# Substitutions in a minibinder against a Rufibacter lipocalin-like protein

The target is a lipocalin-like domain-containing protein from Rufibacter.

Target sequence: MKNLSSLFLLLCSMLSFTACSSDDEDDNAAAHLVNKKWQLAEAKVTSPLPIDFYEDLTTCEKDNTLEFKDNNILLLDEGPSKCNPDDAQQEQGAWSISGTTLTLSGVDLGLPISEIKLTVTESSATTLKGTFQETYQGTPVKGKVALKAL

Starting binder: QQQQQLRKVRRLRRKARADAAKAKSQKAKNKLRMLDRQLAVINDYIEEQGGSDEYDAFLDLWDEMIDKAAQ

Backbone model:
């Protein structure tokens, strides 16, 4: 047996140990999100009653973009069409990923919850989709969010 | 139940509009107006489909969001 083969197995073991801090699916979702601009494509509650809140947005609200910074800052940009010229051009929130859960806070996606915990169901270079469920006063509130890359 | 829940929606809409009229920032006004538009959609759904036991707790989310936006 060659010494090089034994050393390679040890290095692979140590590399696997150091890489245990991230799963491929988590890395893929975060890697797709960072360093590009996204727009809301779907925002709805599905339970207790089915409401499509994306349809309720105005054209200038649909223009808003999200950018996921690698320091966990989420930037909301009003885009080229501000709904009000006196509004700030950008506002800041936060994002994080833990397992398949994407957490968004400090931004308004038109949903009845202030911190959105999405279970990611699709993540690609152009699309992110997730579902949420929060129990409020014993009532499950369920819904869907989709983002599209620009 | 339907009529009681529609009365709750109308009360929340009046609250959102009153708070929007006195809000000091345009961001707060915009949020409160969005919440009012969403309540209009909920109102139409309840009018067409009737009420349900779950809707009171669901509507309390709007009450909470209106309070937060008005701060």
């Amino acid at each position: 047996m060659k010494n090089l083969s034994s050393l390679f197995l040890l290095l692979c073991s140590m590399l696997s140990f150091t890489a245990c801090s991230s799963d491929d699916e988590d890395d893929n979702a975060a890697a797709h999100l960072v360093n590009k601009k996204w727009q809301l494509a779907e925002a709805k509650v599905t339970s207790p009653l089915p409401i499509d809140f994306y349809e309720d947005l105005t054209t200038c609200e649909k223009d808003n973009t999200l950018e996921f910074k690698d320091n966990n800052i989420l930037l909301l940009d009003e885009g080229p069409s501000k709904c009000n010229p006196d509004d700030a051009q950008q506002e800041q929130g936060a994002w994080s990923i833990s397992g398949t859960t994407l957490t968004l806070s400090g931004v308004d996606l038109g949903l009845p919850i202030s911190e959105i915990k999405l279970t990611v169901t699709e993540s690609s270079a152009t699309t992110l989709k997730g579902t949420f469920q929060e129990t409020y006063q014993g009532t499950p509130v369920k819904g869907k969010v989709a983002l599209k890359a620009l | 139940q339907q009529q009681q829940q529609l009365r709750k929606v109308r009360r929340l809409r009046r609250k959102a509009r009153a708070d929007a009229a006195k809000a000091k920032s345009q961001k707060a006004k915009n949020k409160l107006r969005m919440l009012d538009r969403q309540l209009a959609v909920i109102n139409d759904y309840i009018e067409e489909q009737g009420g349900s036991d779950e809707y009171d707790a669901f509507l309390d989310l709007w009450d909470e969001m209106i309070d937060k936006a008005a701060q």

All structures and shifts in binding described here are computed predictions, with no measurement behind them.

## Round 1: Ala57→Pro

Ala57, in binder helix 3, only grazes the target's Tyr136, Gln137 and Thr139. Proline is predicted to be tolerated, and the starting design remains the baseline.

The new ring rests against target Thr139. Proline usually strains a helix, so a small packing gain may be offsetting a backbone cost.

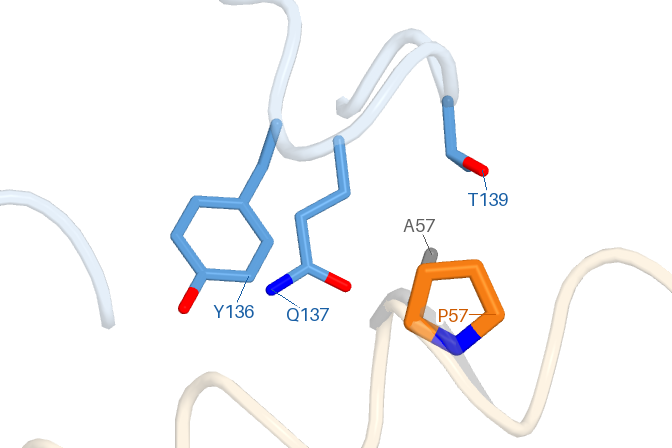
Ala57→Pro, with the old side chain in gray, the new one in orange, and target Tyr136, Gln137 and Thr139 in blue. Throughout, dashed lines are the polar contacts of just the one model drawn; the description keeps to bonds found in a majority of the models.

## Round 2: Tyr45→His

Tyr45, in binder helix 2, lies against Leu49 and Pro50 in a target loop. The histidine variant ranks lower and is dropped.

His45 still reaches target Leu49 but loses Pro50. Aromatic rings stack well on proline, and the smaller, more polar imidazole probably covers this nonpolar surface less well.

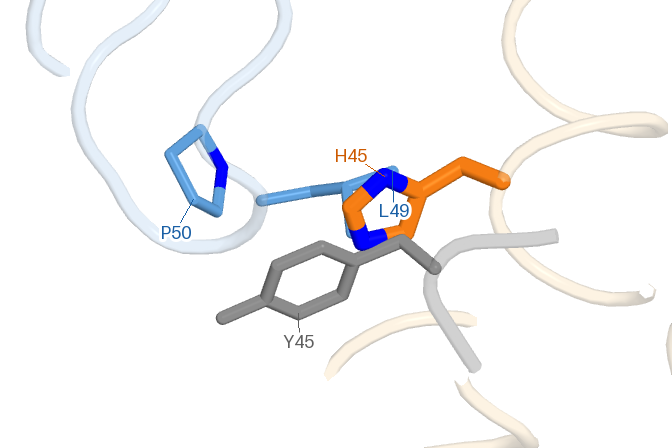
Tyr45→His beside target Leu49 and Pro50.

## Round 3: Gln38→Glu

In binder helix 2, Gln38 touches target Phe53 and hydrogen-bonds to the backbone of target Gly110. Glutamate scores about level with the baseline, which stays as it is.

Glu38 keeps the Phe53 contact but loses the hydrogen bond, as might be expected when an amide becomes a carboxylate with no hydrogen to donate. That bond appears to contribute little.

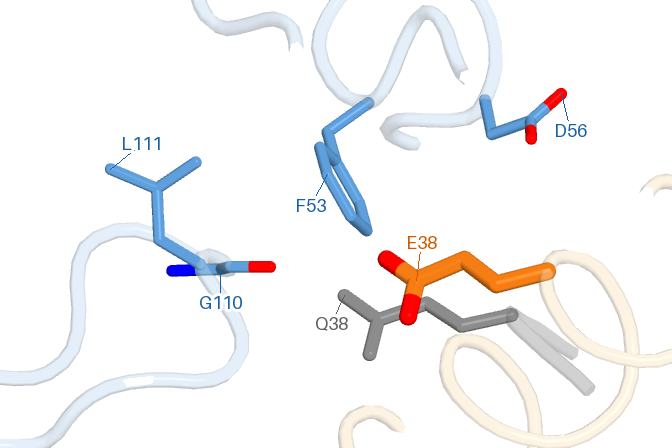
Gln38→Glu with target Phe53, Asp56, Gly110 and Leu111.

## Round 4: Gln38→Asn/Asp60→Asn

Binder Gln38, which contacts target Phe53 and Gly110, is shortened, while Asp60 in helix 3, which lies against target Tyr136 and Gln137, loses its charge. The pair outperforms the baseline in silico by a wide margin, and both substitutions are carried forward.

Asn38 now meets target Ile51, and Asn60 keeps its neighbours while adding a hydrogen bond to target Gln137. Binder Leu61 gains target Val141, though binder Trp62 leaves target Pro112. The shorter side chain may let the helices settle differently, and the new bond may help, but this round cannot separate the two.

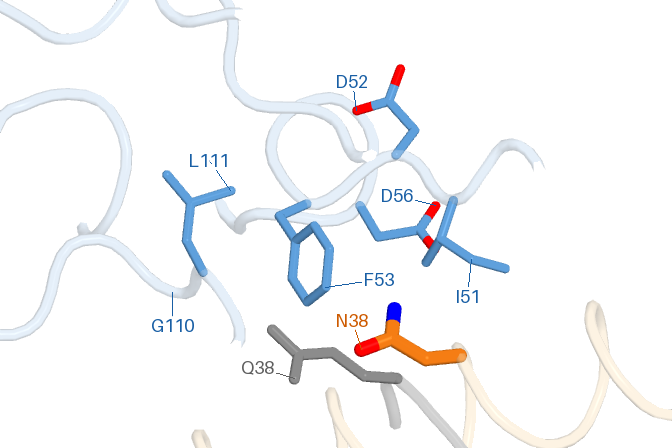
Gln38→Asn among target Ile51, Phe53, Asp56 and Gly110.

## Round 5: Glu54→Asn/Ala57→Glu

Both positions are in binder helix 3, where Glu54 sits against target Pro48 and Thr139, and Ala57 skims target Tyr136, Gln137 and Thr139. This variant is expected to be a much weaker binder and is set aside.

Glu57 reaches target Gln137, but Asn54 hardly meets its former partners. Despite added polar contacts from helix 2, binder Asn38 and Trp62 lose target Ile51, and binder Leu61 loses target Val141. Poorer nonpolar packing is a likely cause, and either substitution could be responsible.

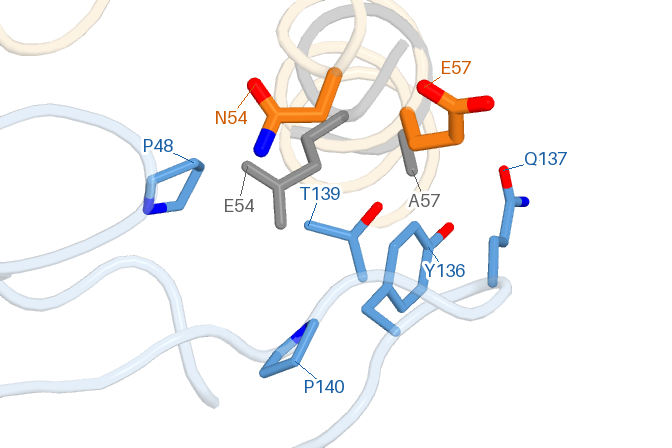
Glu54→Asn/Ala57→Glu near target Pro48, Tyr136, Gln137 and Thr139.

## Round 6: Met34→Phe/Glu64→Ile

Met34 in binder helix 2 lightly brushes target Phe53, Leu57 and Gly110, while Glu64 in helix 3 hydrogen-bonds to target Tyr136. The combination scores far below the baseline and is not kept.

Phe34 presses against target Phe53, Asp56 and Leu57, and Ile64 touches Tyr136 without the hydrogen bond. Binder Asn38 and Val41 both come off target Ile51. The bulky ring may prop helix 2 away from that residue, and the missing bond may add to the cost.

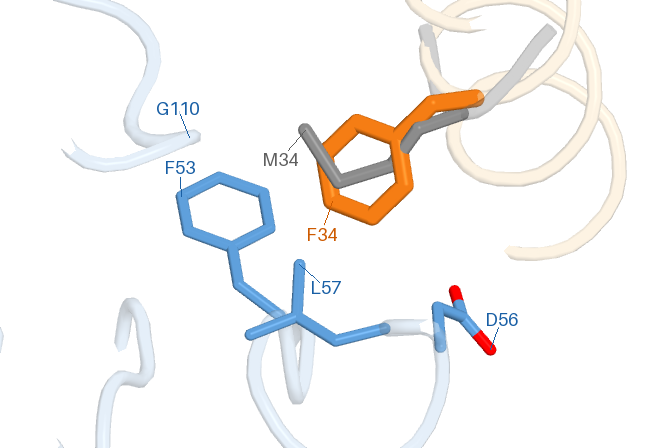
Met34→Phe with target Phe53, Asp56, Leu57 and Gly110.

## Round 7: Glu54→Ile/Met65→Gln

In binder helix 3, Glu54 contacts target Pro48 and Thr139, and Met65 leans on target Pro112. Changing both is predicted to be highly damaging, so the baseline stands.

Ile54 retains only Pro48, while Gln65 still meets Pro112. The lost Thr139 contact could matter, as could placing a polar amide against a nonpolar ring, but these modest changes do not fully explain so large a drop.

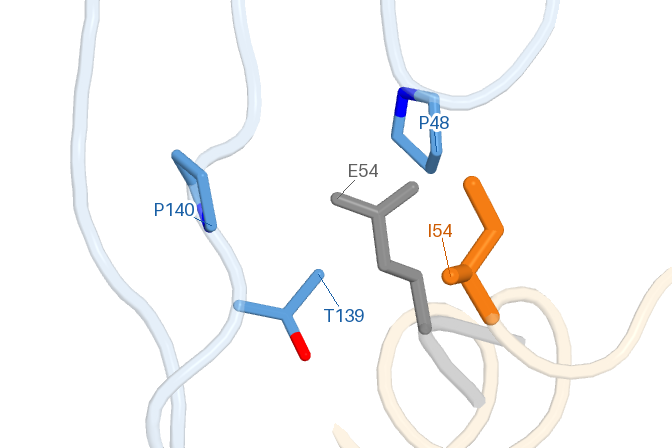
Glu54→Ile beside target Pro48, Thr139 and Pro140.

## Round 8: Trp62→Tyr

Trp62, in binder helix 3, covers the target's Ile51 and Phe53. With tyrosine the design underperforms in silico, and tryptophan stays.

Tyr62 makes only glancing contact with those residues, and neighbouring binder Leu61 loses target Val141. The smaller ring probably fills this hydrophobic space less completely than the indole.

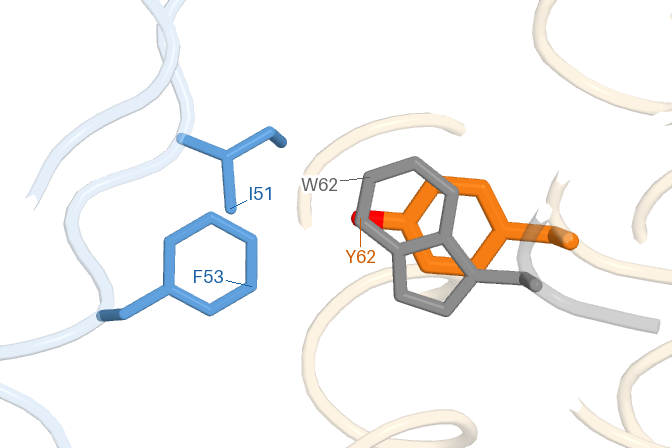
Trp62→Tyr next to target Ile51 and Phe53.

## Round 9: Met34→Ser/Tyr55→Trp

Binder Met34 sits loosely by target Phe53, Leu57 and Gly110, and Tyr55 in helix 3 rests on target Leu49. The double substitution ranks lower and is discarded.

Trp55 spans target Pro48 and Leu49, whereas Ser34 just grazes target Asp56. Serine may leave a nonpolar patch uncovered, or tryptophan may fit awkwardly despite its wider reach.

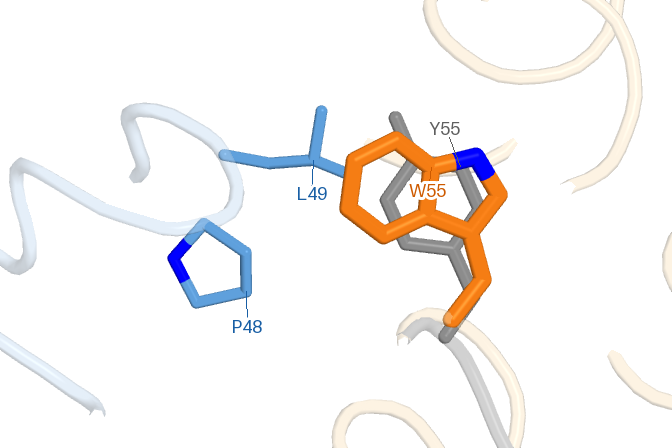
Tyr55→Trp against target Pro48 and Leu49.

## Round 10: Asn38→Gln/Ala57→Pro

Binder Asn38, which contacts target Ile51, returns to glutamine, and proline again replaces Ala57 at the fringe of target Tyr136, Gln137 and Thr139. The result ranks far lower, leaving the baseline unchanged.

Gln38 goes back to target Phe53 and Gly110, Pro57 meets target Thr139, and binder Leu61 loses target Val141. Since proline is tolerated in round 1, the likelier cause is the loss of Asn38, although proline could behave differently in this background.

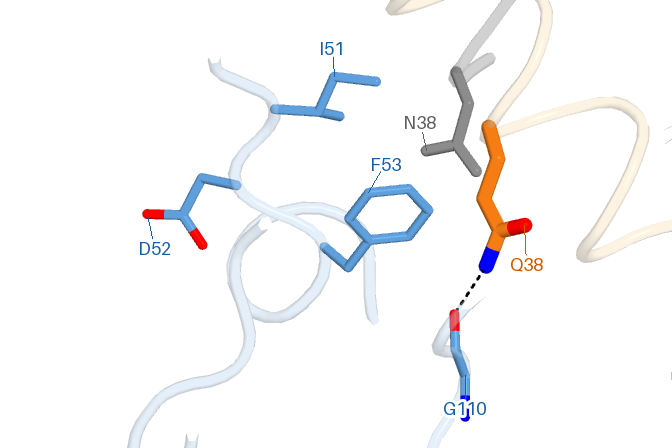
Asn38→Gln with target Ile51, Asp52, Phe53 and Gly110.

## Round 11: Lys68→Glu

Lys68, near the end of binder helix 3, has only a faint contact with target Ser114. Reversing its charge is predicted to be advantageous, and this variant becomes the baseline.

Glu68 itself just brushes target Lys2. Elsewhere, binder Met34 settles onto target Phe53 and Asp56, and binder Lys31 onto target Gly110, while binder Leu61 leaves target Pro112. Removing a positive charge near Lys2 may relieve repulsion, though the direct contact is too slight to establish that.

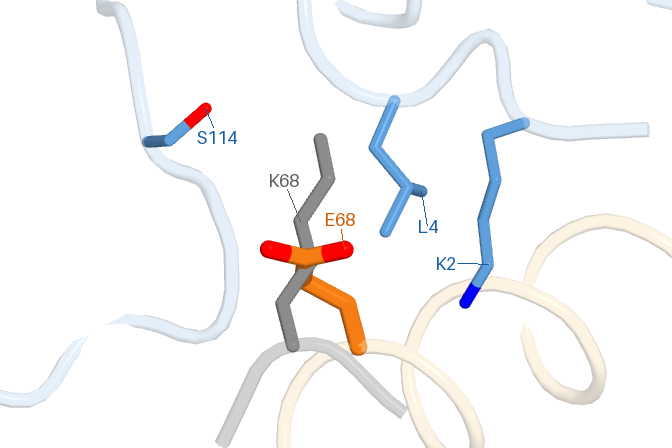
Lys68→Glu near target Lys2, Leu4 and Ser114.

## Round 12: Trp62→Tyr/Glu64→Asp

Binder Trp62 lies over target Ile51 and Phe53, and binder Glu64 now touches target Leu4 as well as its hydrogen-bond partner, Tyr136. Shrinking both leaves the ranking about the same, and neither change is adopted.

Tyr62 again makes scant contact, while Asp64 preserves the hydrogen bond. Binder Asn60 gains a backbone hydrogen bond with target Tyr136. That may offset the cost of tyrosine seen in round 8, or the newer baseline may be more forgiving.

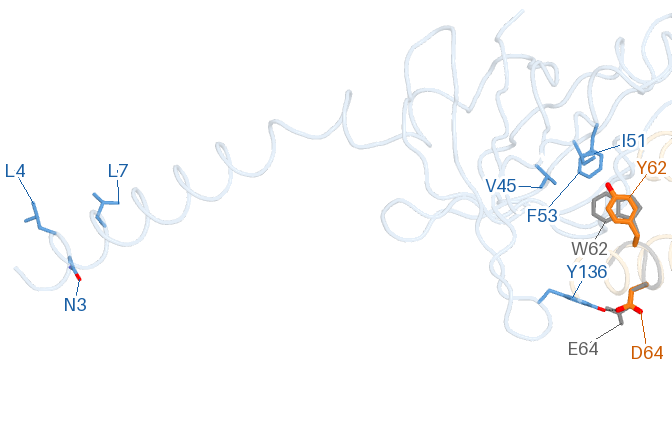
Trp62→Tyr/Glu64→Asp with target Leu4, Leu7, Ile51, Phe53 and Tyr136.

## Round 13: Glu68→Thr

Binder Glu68 is only just within reach of target Lys2. Threonine scores on a par with it, so the baseline keeps glutamate.

Thr68 has no lasting contact with the target. This suggests that the gain in round 11 owes more to removing lysine than to any attraction supplied by glutamate.

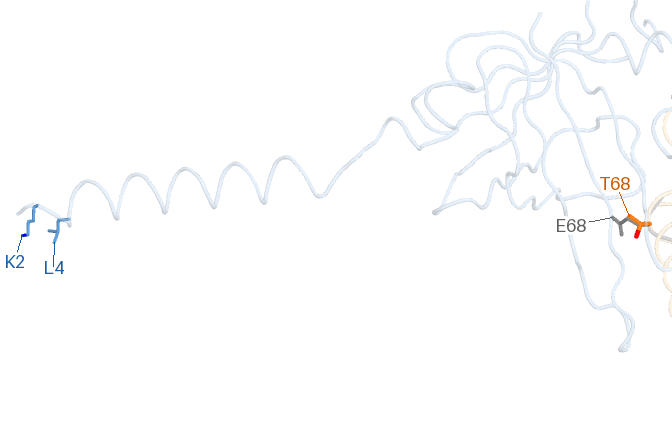
Glu68→Thr near target Lys2 and Leu4.

## Round 14: Leu35→Phe/Glu64→Val

Leu35 in binder helix 2 rests on target Pro112, while binder Glu64 touches target Leu4 and hydrogen-bonds to target Tyr136. The modelled result is a much weaker binder, which is not retained.

Phe35 stays on Pro112, but Val64 scarcely reaches Tyr136, and binder Leu61 loses target Val141. As in round 6, a branched nonpolar residue at position 64 removes the bond that aspartate preserves. That points to a role for the bond, though a second substitution clouds each comparison.

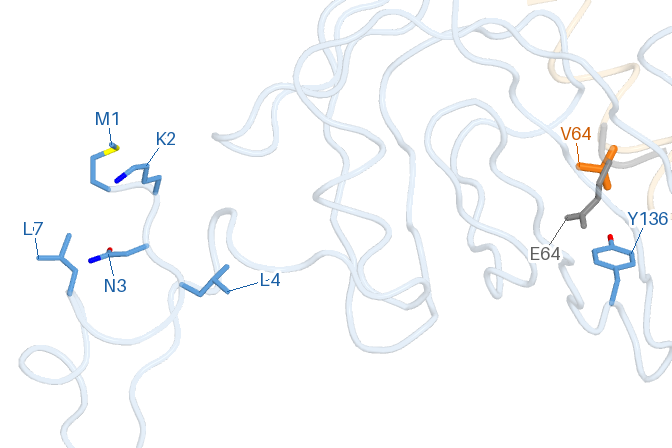
Glu64→Val with target Leu4, Leu7 and Tyr136.

## Round 15: Tyr45→Gly/Phe58→Val

Binder Tyr45 covers target Leu49 and Pro50, and Phe58 in helix 3 nestles among target Val45, Pro48, Leu49, Ile51 and Val141. Without these rings the design scores below the baseline and is dropped.

Gly45 makes no stable contact, and Val58 reaches only Pro48 and Leu49. Binder Ile42 and Tyr55 also lose target Leu49. Reduced hydrophobic burial probably outweighs the new contacts formed by binder Gln26 and Lys27.

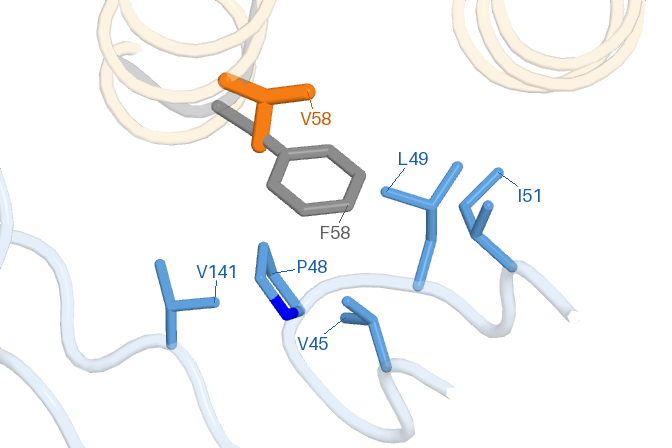
Phe58→Val among target Val45, Pro48, Leu49, Ile51 and Val141.

## Round 16: Phe58→Asn

Here binder Phe58 alone is replaced, within its cluster of target Val45, Pro48, Leu49, Ile51 and Val141. Asparagine is predicted to be severely damaging, and phenylalanine stays.

Like valine, Asn58 keeps only Pro48 and Leu49. The drop is larger than in round 15 even with binder Tyr45 intact, which suggests that burying a polar amide here costs more than simply underfilling the space.

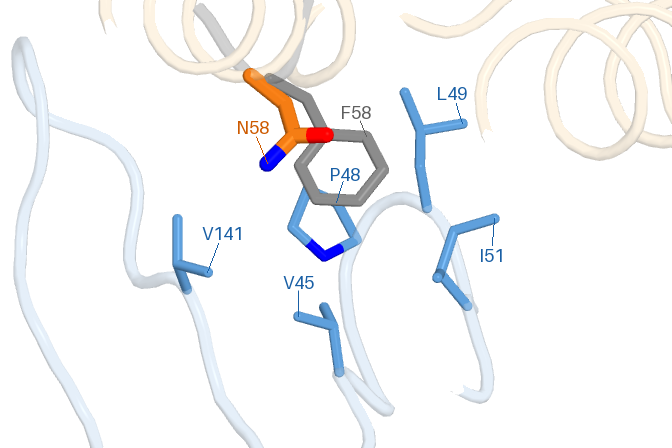
Phe58→Asn surrounded by target Val45, Pro48, Leu49, Ile51 and Val141.

## Round 17: Val41→Lys

Val41, in binder helix 2, touches target Ile51. Lysine ranks about equally and is not carried forward.

Lys41 gives up that contact and forms a salt bridge with target Glu55. The trade seems roughly even, perhaps because the long side chain can carry its charge out toward solvent.

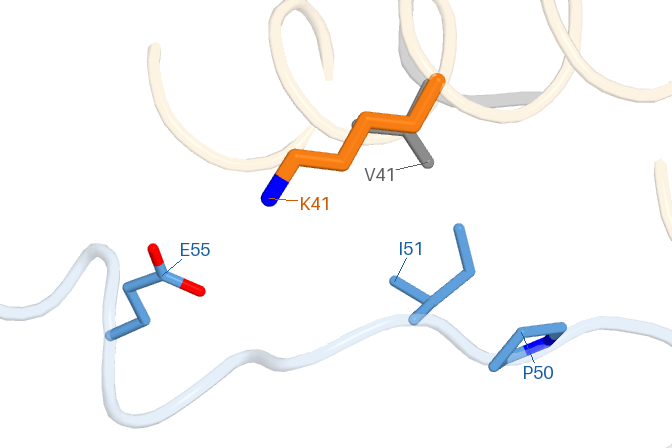
Val41→Lys beside target Pro50, Ile51 and Glu55.

## Round 18: Met34→Leu/Glu54→Ile

In this baseline, binder Met34 lies across target Phe53, Asp56, Leu57 and Pro112, and binder Glu54 contacts target Pro48 and Thr139. The variant underperforms heavily in silico and is rejected.

Leu34 touches only target Gly110, and Ile54 swaps Thr139 for target Leu49. Binder Asn38 loses a hydrogen bond to target Asp56, and binder Leu61 loses target Val141. Branched side chains may be unable to follow the surfaces that the longer, flexible originals reach, though the effect of each is unresolved.

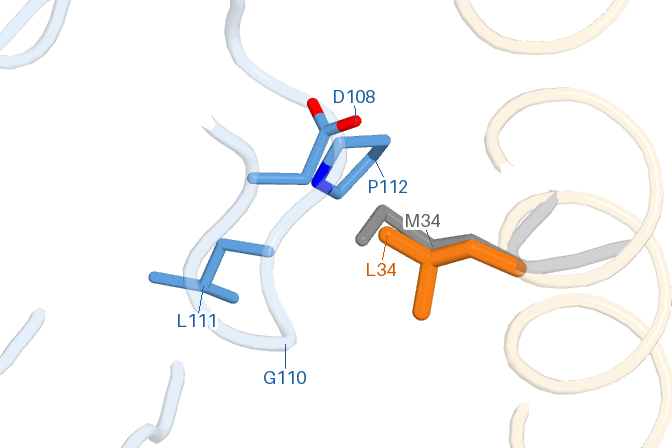
Met34→Leu, with the old binder laid onto the new pose, near target Asp108, Gly110, Leu111 and Pro112.

## The resulting design

The best design is the round 11 baseline, carrying Gln38→Asn/Asp60→Asn/Lys68→Glu. It ranks far higher than the start, and its interface is predicted with confidence.

Final binder: QQQQQLRKVRRLRRKARADAAKAKSQKAKNKLRMLDRNLAVINDYIEEQGGSDEYDAFLNLWDEMIDEAAQ

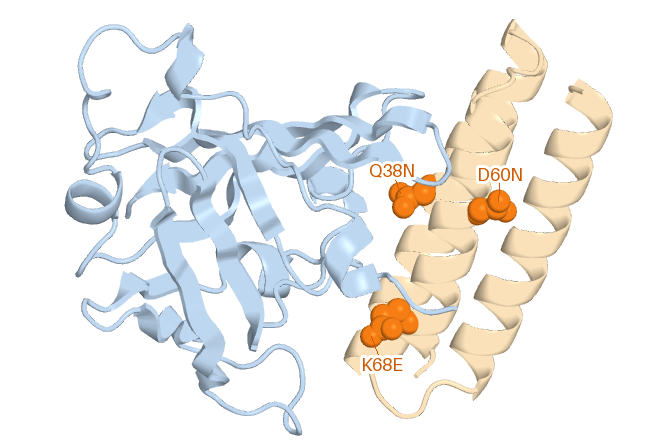
The whole final complex, with the target in pale blue, the binder in pale orange and the side chains that differ from the start as orange spheres.

## What this target wants from a binder

The predictions favor broad hydrophobic coverage of the target loop from Pro48 to Phe53. Binder Phe58 is central, with Tyr45 and Trp62 supplying further large rings, although tyrosine at 62 is tolerated in one combination. Around them, binder Met34, Ile42 and Leu61 extend the nonpolar surface, while Leu35 and Met65 cover target Pro112.

Among the binder's polar positions, they favor asparagine at 38 and 60 together, facing target Ile51, Phe53 and Asp56 on one side and Gln137 on the other. They also appear to favor glutamate at 54 and an acidic residue at 64 that can hydrogen-bond to target Tyr136, though that evidence comes from paired substitutions. Binder position 41 accepts valine or lysine, and 68 accepts glutamate or threonine.

On the same predictions, the things to avoid in the binder are a small polar residue at 58, smaller rings at 45 or 62 on their own, and lysine at 68. Every variant that replaces Met34 or Glu54, or puts a nonpolar residue at 64, also ranks lower. Extra contacts elsewhere seldom make up for loosening the packing on target Ile51 and Val141.